An arginine stood in the middle of the site, a positive charge on a helical surface otherwise rich in leucine, isoleucine, methionine and phenylalanine. The target was a putative integrase N-terminal domain-containing protein from Legionellaceae, possibly just one domain of it.

Target sequence: MRKYSLRQTANRYLKTDNRGSFKNKKHRTFVIHKMIDDLFIIGNVPSCWNALKIAHIQQLVQYWQKQKIKPATIMRYMTVIRDFLNNITWLFTIFFKLLFK

Starting binder, a 92-residue minibinder with two helices: DEKLERKLELYSAWLEAQRRVRVGVERVMEEAEEKIRAVRRRAARTGDDEEARREEERIIAEAIEKYRRVIEKYGKRYIEAERALVDFERSQ

Backbone model:
Amino acid sequence: MRKYSLRQTANRYLKTDNRGSFKNKKHRTFVIHKMIDDLFIIGNVPSCWNALKIAHIQQLVQYWQKQKIKPATIMRYMTVIRDFLNNITWLFTIFFKLLFK
Amino acid sequence: DEKLERKLELYSAWLEAQRRVRVGVERVMEEAEEKIRAVRRRAARTGDDEEARREEERIIAEAIEKYRRVIEKYGKRYIEAERALVDFERSQ
């Protein structure tokens, strides 16, 4: 349940997410694929999306800073990742919303 | 740089709260499933299906109550942390 499982799960969601323009969809796909690939380069990959921790995000940000990616761009990537993580955990989100209704 | 550090702080609070809700819910569900399996194995040996049904109902009721406690403990933190992070994103 490593790179292929993370990418397969991500692609399943990303294919069905038609929000915004075509450019917005391409951007979301680029960011999530970059996230997965860079986690493998760093060598700290969660077993599944639910196992993702803040340490993974901190390592990604540090890696992107070392690559001289601008802070504003890194922050935009983090927004895409937040939205993605919320959506791929929909089971708990739906049940959670029902209890806070 | 300063804005990025602030976003990492908000992101940390948001992700940790979300993780605690997910882990807590999964733990409650796994415990209940394990207990139900044990009840069903016992019933297969004894043939006492009515007692098994009552025990399963009790296990489910306890699981629902444990689920409620996880949501009460961590759910508000998650909602507040997400709002703070989204508000920061909008200010950019």

All structures and rankings here were predictions, untested by experiment. Each candidate carried several binder mutations and was compared with the baseline, the best design up to that point.

The first candidate combined Y11F, K76Y and E89N. Binder Y11 had packed against target I57, M78 and R82 and hydrogen-bonded to the backbone of the latter two. Binder E89 had a hydrogen bond to target T79 and a salt bridge to R82, the central arginine, while K76 only grazed target F100. The candidate ranked far worse. F11 kept the packing without the hydrogen bonds, and N89 lost the salt bridge, so missing polar anchors were a plausible cause.

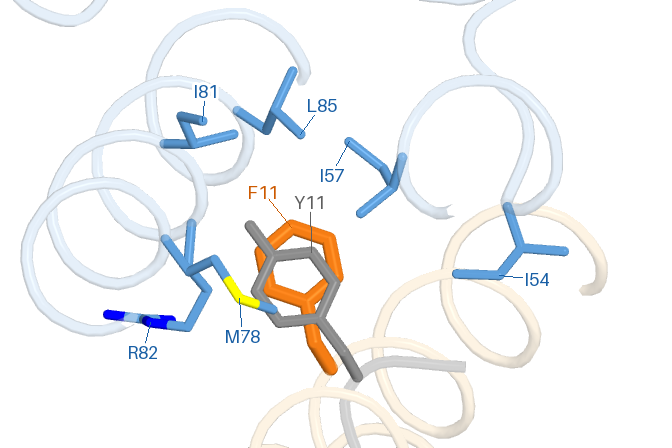
Y11F near target I57, M78 and R82, with the old side chain gray, the new one orange and target residues blue. The close-ups each come from a single predicted structure, whose polar contacts are dashed; the description keeps to bonds found in a majority of the models.

Next came Y11H, S12N and L15F, all on helix 1, where S12 had touched target I54 and L15 had touched K53 and I54. The predicted effect was strongly negative. N12 stayed on I54 and F15 spread onto target L52, I57 and L85, but H11 lost I57 and the backbone hydrogen bonds. Histidine was probably too short to replace tyrosine.

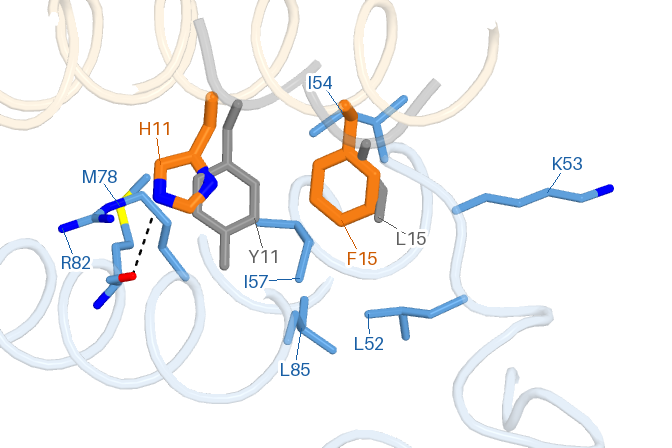
Y11H and L15F among target L52, I54, I57, M78 and R82.

Y67H, I71L and E89Q altered helix 2. Y67 had rested on target F95, and I71 on F96, L99 and F100. Together they were expected to hurt badly. The pose shifted, and H67 and L71 left those hydrophobic partners. Q89 still bonded to target T79 but had no charge to offer R82, so both ends of the helix may have loosened.

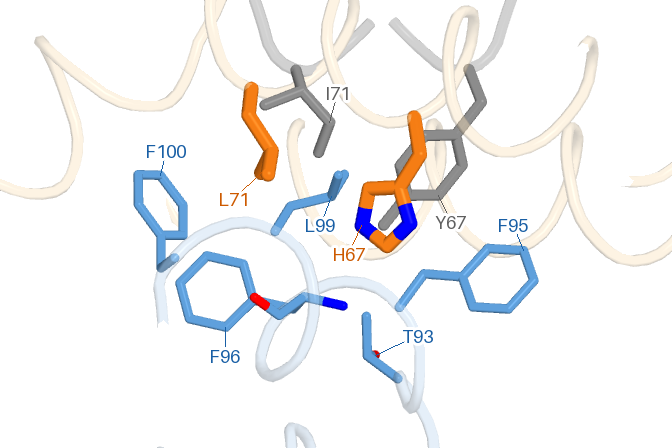
I71L and Y67H beside target F95, F96, L99 and F100.

L4M, K76Q and E82M followed. Binder L4 had nestled among target V61, Q65, I74 and M75, and binder E82 had hydrogen-bonded to target N86. This candidate ranked much worse, and its placement on the target was uncertain. A poorer fit for flexible methionine at position 4 or the loss of a polar partner for N86 could have contributed.

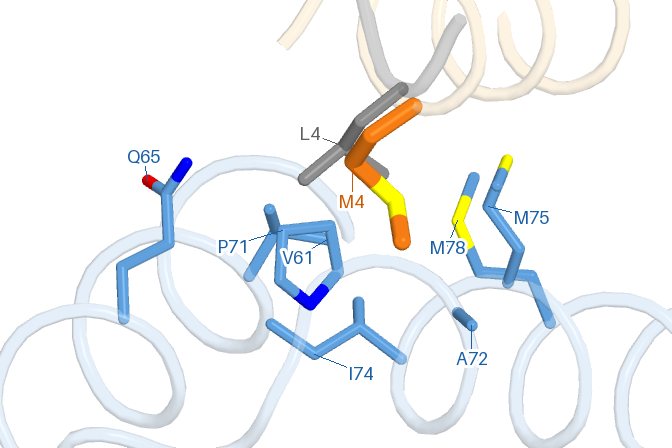
L4M, laid onto the baseline's pose, near target V61, Q65, I74 and M75.

Another candidate carried K7I, V86A and E89A. K7 had lain along target M75 and M78, bonding to T79 and the M75 backbone, while V86 only brushed target R82. The predicted effect was heavily negative, and no reliable complex emerged. Neither isoleucine nor alanine can hydrogen-bond through its side chain, so target T79 was presumably left without either partner.

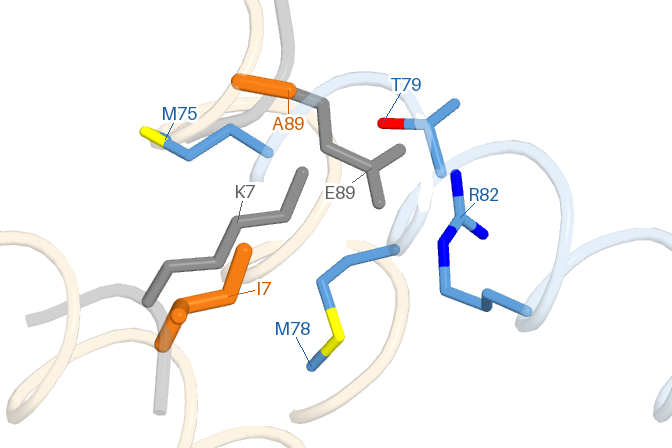
K7I and E89A facing target M75, M78, T79 and R82.

L15W, V21F and K76M enlarged the residue on target K53 and I54, enlarged the one on F96, and replaced the peripheral lysine. The ranking was essentially unchanged, and the baseline stayed. W15 added target L52, I57 and L85, whereas F21 and M76 found no consistent partner and binder E26 lost its bond to target N50. Gains and losses may have cancelled.

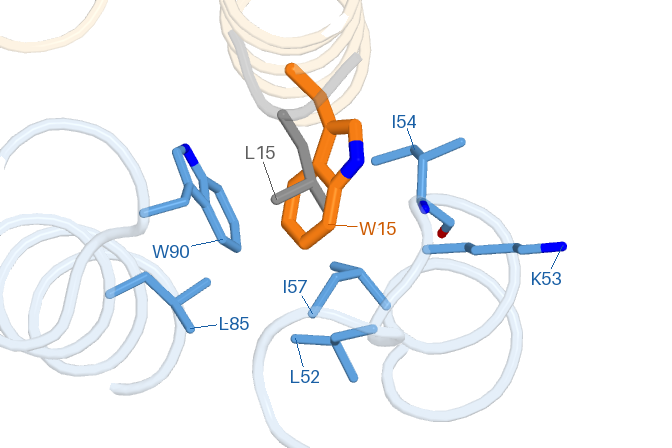
L15W against target L52, K53, I54, I57 and L85.

L4Y, V86D and F88M changed the leucine near target V61 and I74, the valine near R82 and a phenylalanine that had packed on M75. They were expected to hurt severely. The binder could not be placed with confidence, leaving no contacts to explain why, though tyrosine may have been too bulky for the leucine's niche.

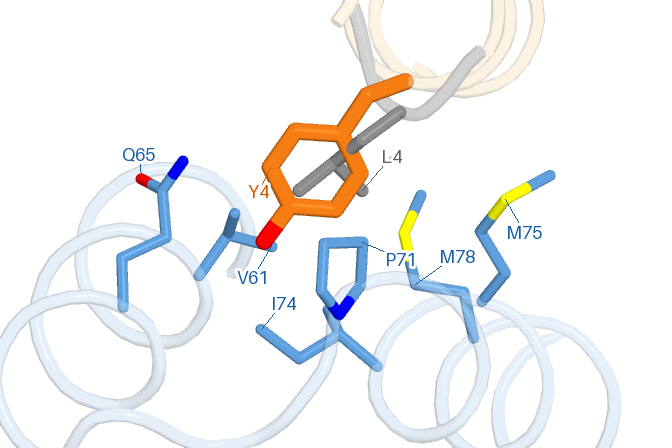
L4Y near target V61, Q65, I74 and M75.

Y67L, E82D and L85Y replaced binder residues touching target F95, N86 and R82, respectively. The result ranked far below the baseline. L67 and Y85 kept their partners, but the shorter D82 traded target N86 for a salt bridge to R82, and binder E89 lost its own bridge. The new ion pair apparently did not make up for the earlier arrangement.

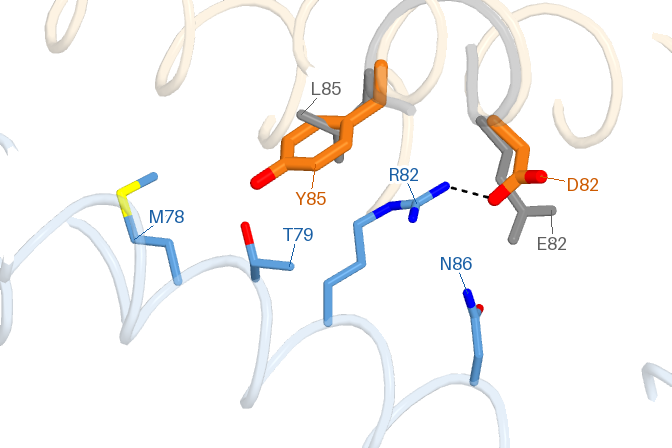
E82D and L85Y around target R82 and N86.

Q18R, I60N and Y67H were then tried together. Q18 had hydrogen-bonded to target N86, I60 had no lasting target contact, and Y67 lay on F95. The predicted effect was positive, and all three mutations entered the baseline. R18 kept N86 and added bonds to target T89 and the L85 backbone, H67 stayed on F95, and N60 remained off the interface. Arginine's reach and multiple donors offered the likeliest explanation, although it was not tested alone.

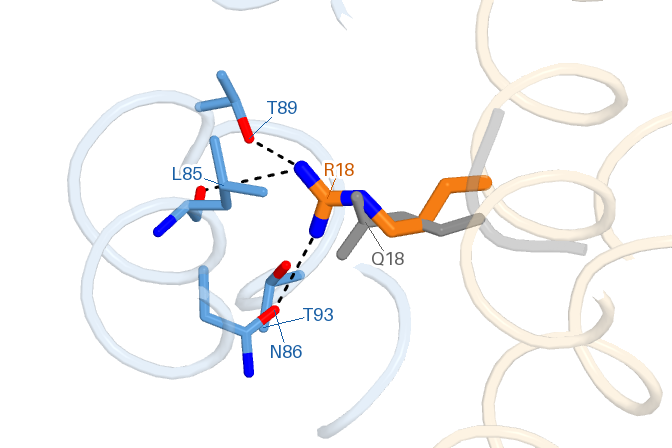
Q18R beside target L85, N86 and T89.

On this baseline, K7A, G75A and E89R altered the lysine along target M75, M78 and T79, a glycine skimming F96 and F100, and the glutamate paired with R82. The candidate ranked much worse. A7 retained only target M75, and R89 touched T79 without a salt bridge. Binder E82 picked up target R82, but bringing a positive charge near that arginine was probably unfavorable.

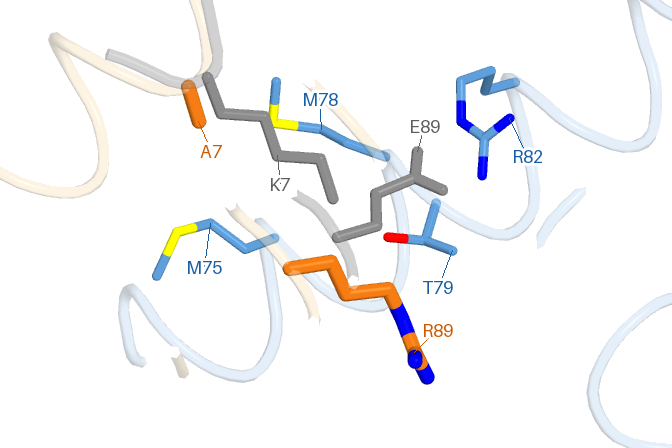
K7A and E89R opposite target M75, M78, T79 and R82.

K3R, W14M and Y78T came next. K3 had touched target M75 and W14 had covered R82 and L85, while binder Y78 had bonded to target N86 and packed on F96. The set was expected to hurt greatly, and it gave no dependable pose. Replacing large aromatic rings with smaller side chains may have hollowed out the middle of the interface.

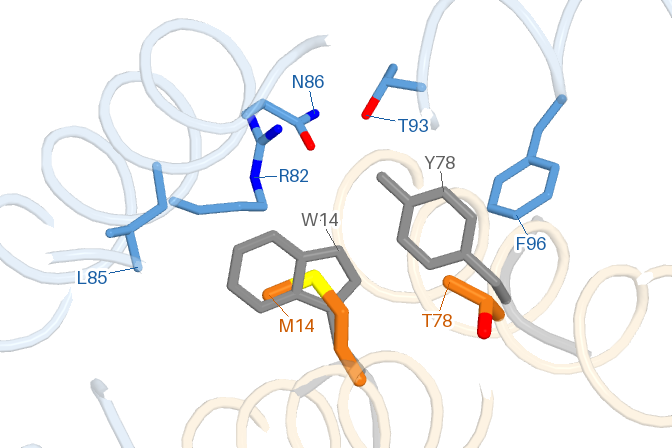
W14M and Y78T, laid onto the baseline's pose, near target R82, L85, N86 and F96.

K7H, W14Y and L15V changed the helix 1 residues over target M75, M78 and T79, over R82 and L85, and over I54. The predicted effect was neutral, so none was kept. H7 packed on both methionines without hydrogen bonds, Y14 stayed on R82 and bonded to N86, and V15 touched K53 and I54. Rings at positions 7 and 14 seemed to preserve enough packing.

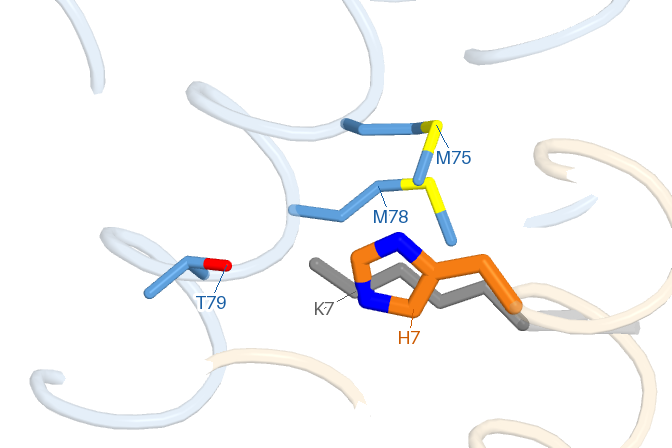
K7H alongside target M75, M78 and T79.

Y11G, R22G and Q92F replaced the tyrosine bonded to the target backbone, an arginine bonded to the backbone of target N50, and a terminal glutamine barely reaching M75. This candidate ranked far worse and had no trustworthy placement. Glycine removed the tyrosine's packing and hydrogen bonding at once, and its flexibility may also have destabilized helix 1.

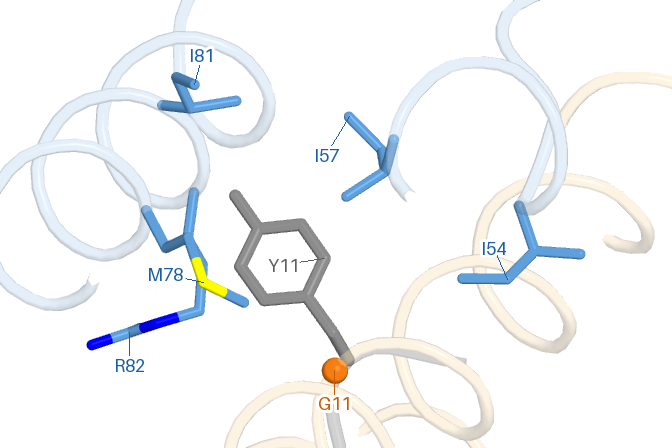
Y11G facing target I57, M78, I81 and R82.

K7F, R22I and L85V acted on the lysine across target M75, M78 and T79, the arginine on N50, and the binder leucine on target R82. They were expected to help and were carried into the baseline. F7 packed on both methionines, I22 touched target N50 and F92, and V85 stayed on R82. Nonpolar side chains plausibly suited the methionines and F92 well enough to offset the lost hydrogen bonds, but no single mutation could be credited.

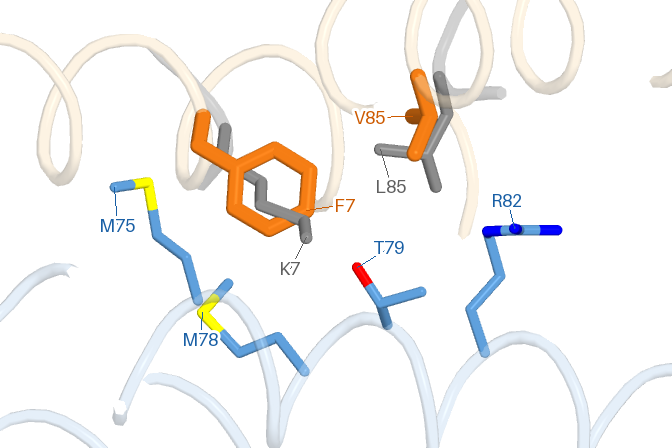
K7F and L85V near target M75, M78, T79 and R82.

F7Y, R18L and R68N followed. F7 lay on the methionines and R68 on target L99, while R18 now bonded to target T89 and the L85 backbone and packed on L85 and F92. The candidate ranked about level and was set aside. Y7 added hydrogen bonds to target T79, but L18 barely reached L85 and T89, and N68 left the interface. The hydroxyl's gain may have balanced those losses.

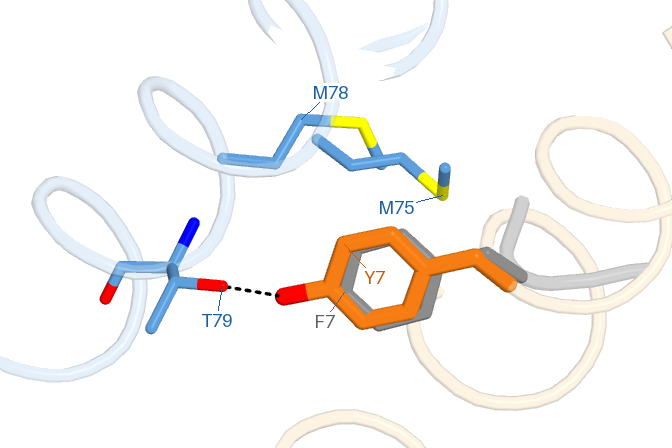
F7Y next to target M75, M78 and T79.

K3E, H67D and I71W changed residues touching target M75, F95, and the F95, F96 and L99 cluster, respectively. The predicted effect was negligible, and the baseline stood. E3 and D67 largely withdrew from the target, while W71 packed on F92, F95 and L99. A large hydrophobic ring seemed to fit this patch, perhaps compensating for the others.

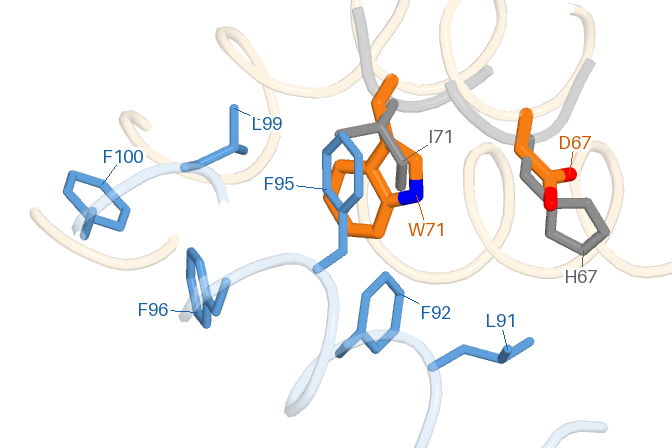
I71W and H67D by target F92, F95, F96 and L99.

K3P, L8K and L15K replaced the lysine on target M75, a leucine loosely facing I54, I57, Q58, V61 and M78, and the leucine on K53 and I54. The candidate ranked worse. P3 hardly touched M75, K8 packed on V61, and K15 lay on I54 and I57 while bonding to the L52 backbone. Placing charges against this hydrophobic surface likely cost more than that bond returned.

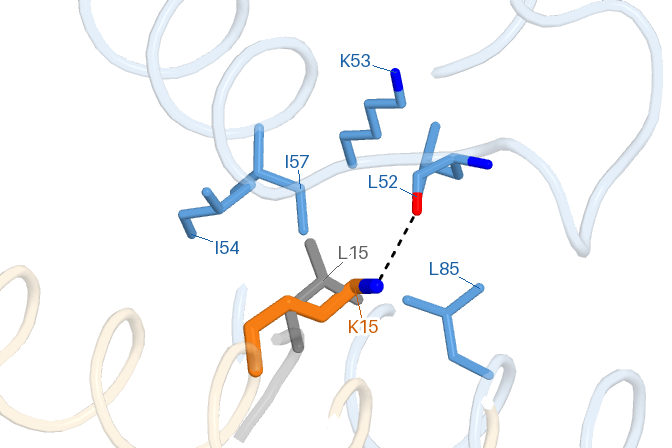
L15K among target L52, K53, I54 and I57.

L4N, R19M and V86Y altered the leucine now among target V61, Q65, P71 and I74, an arginine close to the like-charged K53, and the valine at the edge of R82. The predicted effect was sharply negative, with no credible pose. Polar asparagine probably suited the leucine's mostly nonpolar niche poorly, and any benefit from easing repulsion with K53 went unseen.

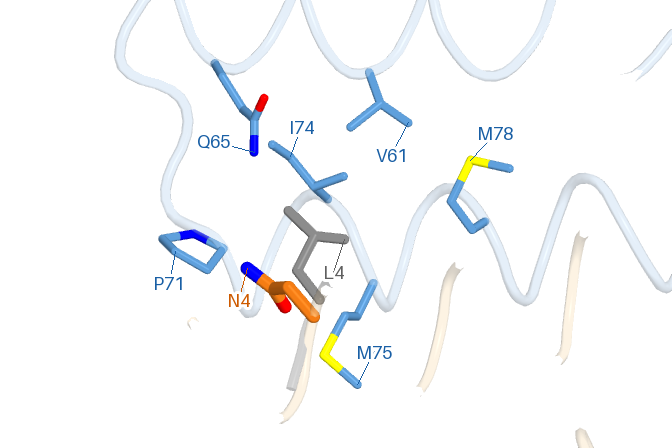
L4N near target V61, Q65, P71 and I74.

R18H, V85E and E89Q changed the arginine on target L85, T89 and F92, the valine on R82, and the glutamate linking T79 and R82. They were expected to hurt considerably. H18 kept only the T89 bond and Q89 only the T79 bond, while E85 formed a salt bridge to R82. Since R18L had been tolerated in another combination, moving the acid from position 89 to 85 seemed the likelier problem.

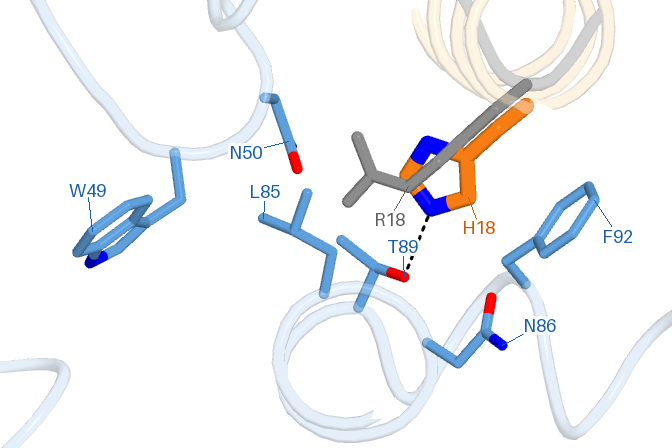
R18H beside target L85, T89 and F92.

The best design overall carried K7F, Q18R, R22I, I60N, Y67H and L85V. It ranked better than the start and had a confidently predicted interface.

Final binder: DEKLERFLELYSAWLEARRRVIVGVERVMEEAEEKIRAVRRRAARTGDDEEARREEERINAEAIEKHRRVIEKYGKRYIEAERAVVDFERSQ

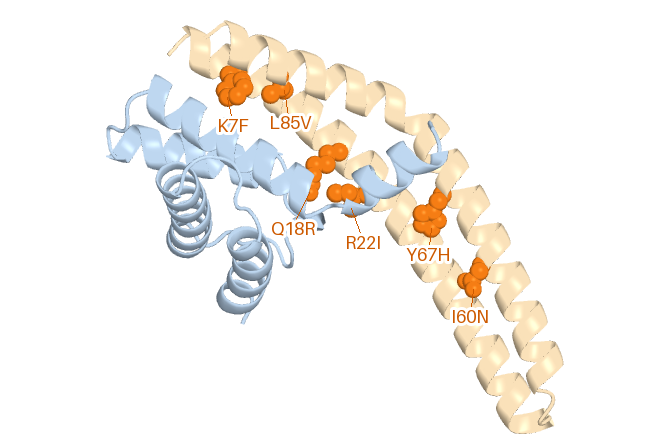
The whole final complex, with the target pale blue, the binder pale orange and side chains that differ from the start as orange spheres.

With the caveat that no mutation was tested alone, the predictions favored a binder that surrounded target R82 with specific polar partners and covered the hydrophobic surface on either side. Near the center, they preferred tyrosine at binder position 11 for packing and backbone hydrogen bonds, glutamate at 89 for target T79 and R82, glutamate at 82 and tyrosine at 78 for target N86, and an aromatic ring at 14. Arginine at 18 reached target T89 and the L85 backbone, though it appeared replaceable.

On the flanks, they favored leucine at binder position 4, a ring at 7 over target M75 and M78, and nonpolar side chains at 15 for target I54, at 22 for F92, and at 71 for the patch around F95 and L99. Positions 7, 15 and 67 accepted some variety. Every candidate that replaced binder L4, Y11, E82 or E89 ranked far worse, making those the main changes to avoid, along with shrinking W14 and Y78 together or putting lysines at 8 and 15.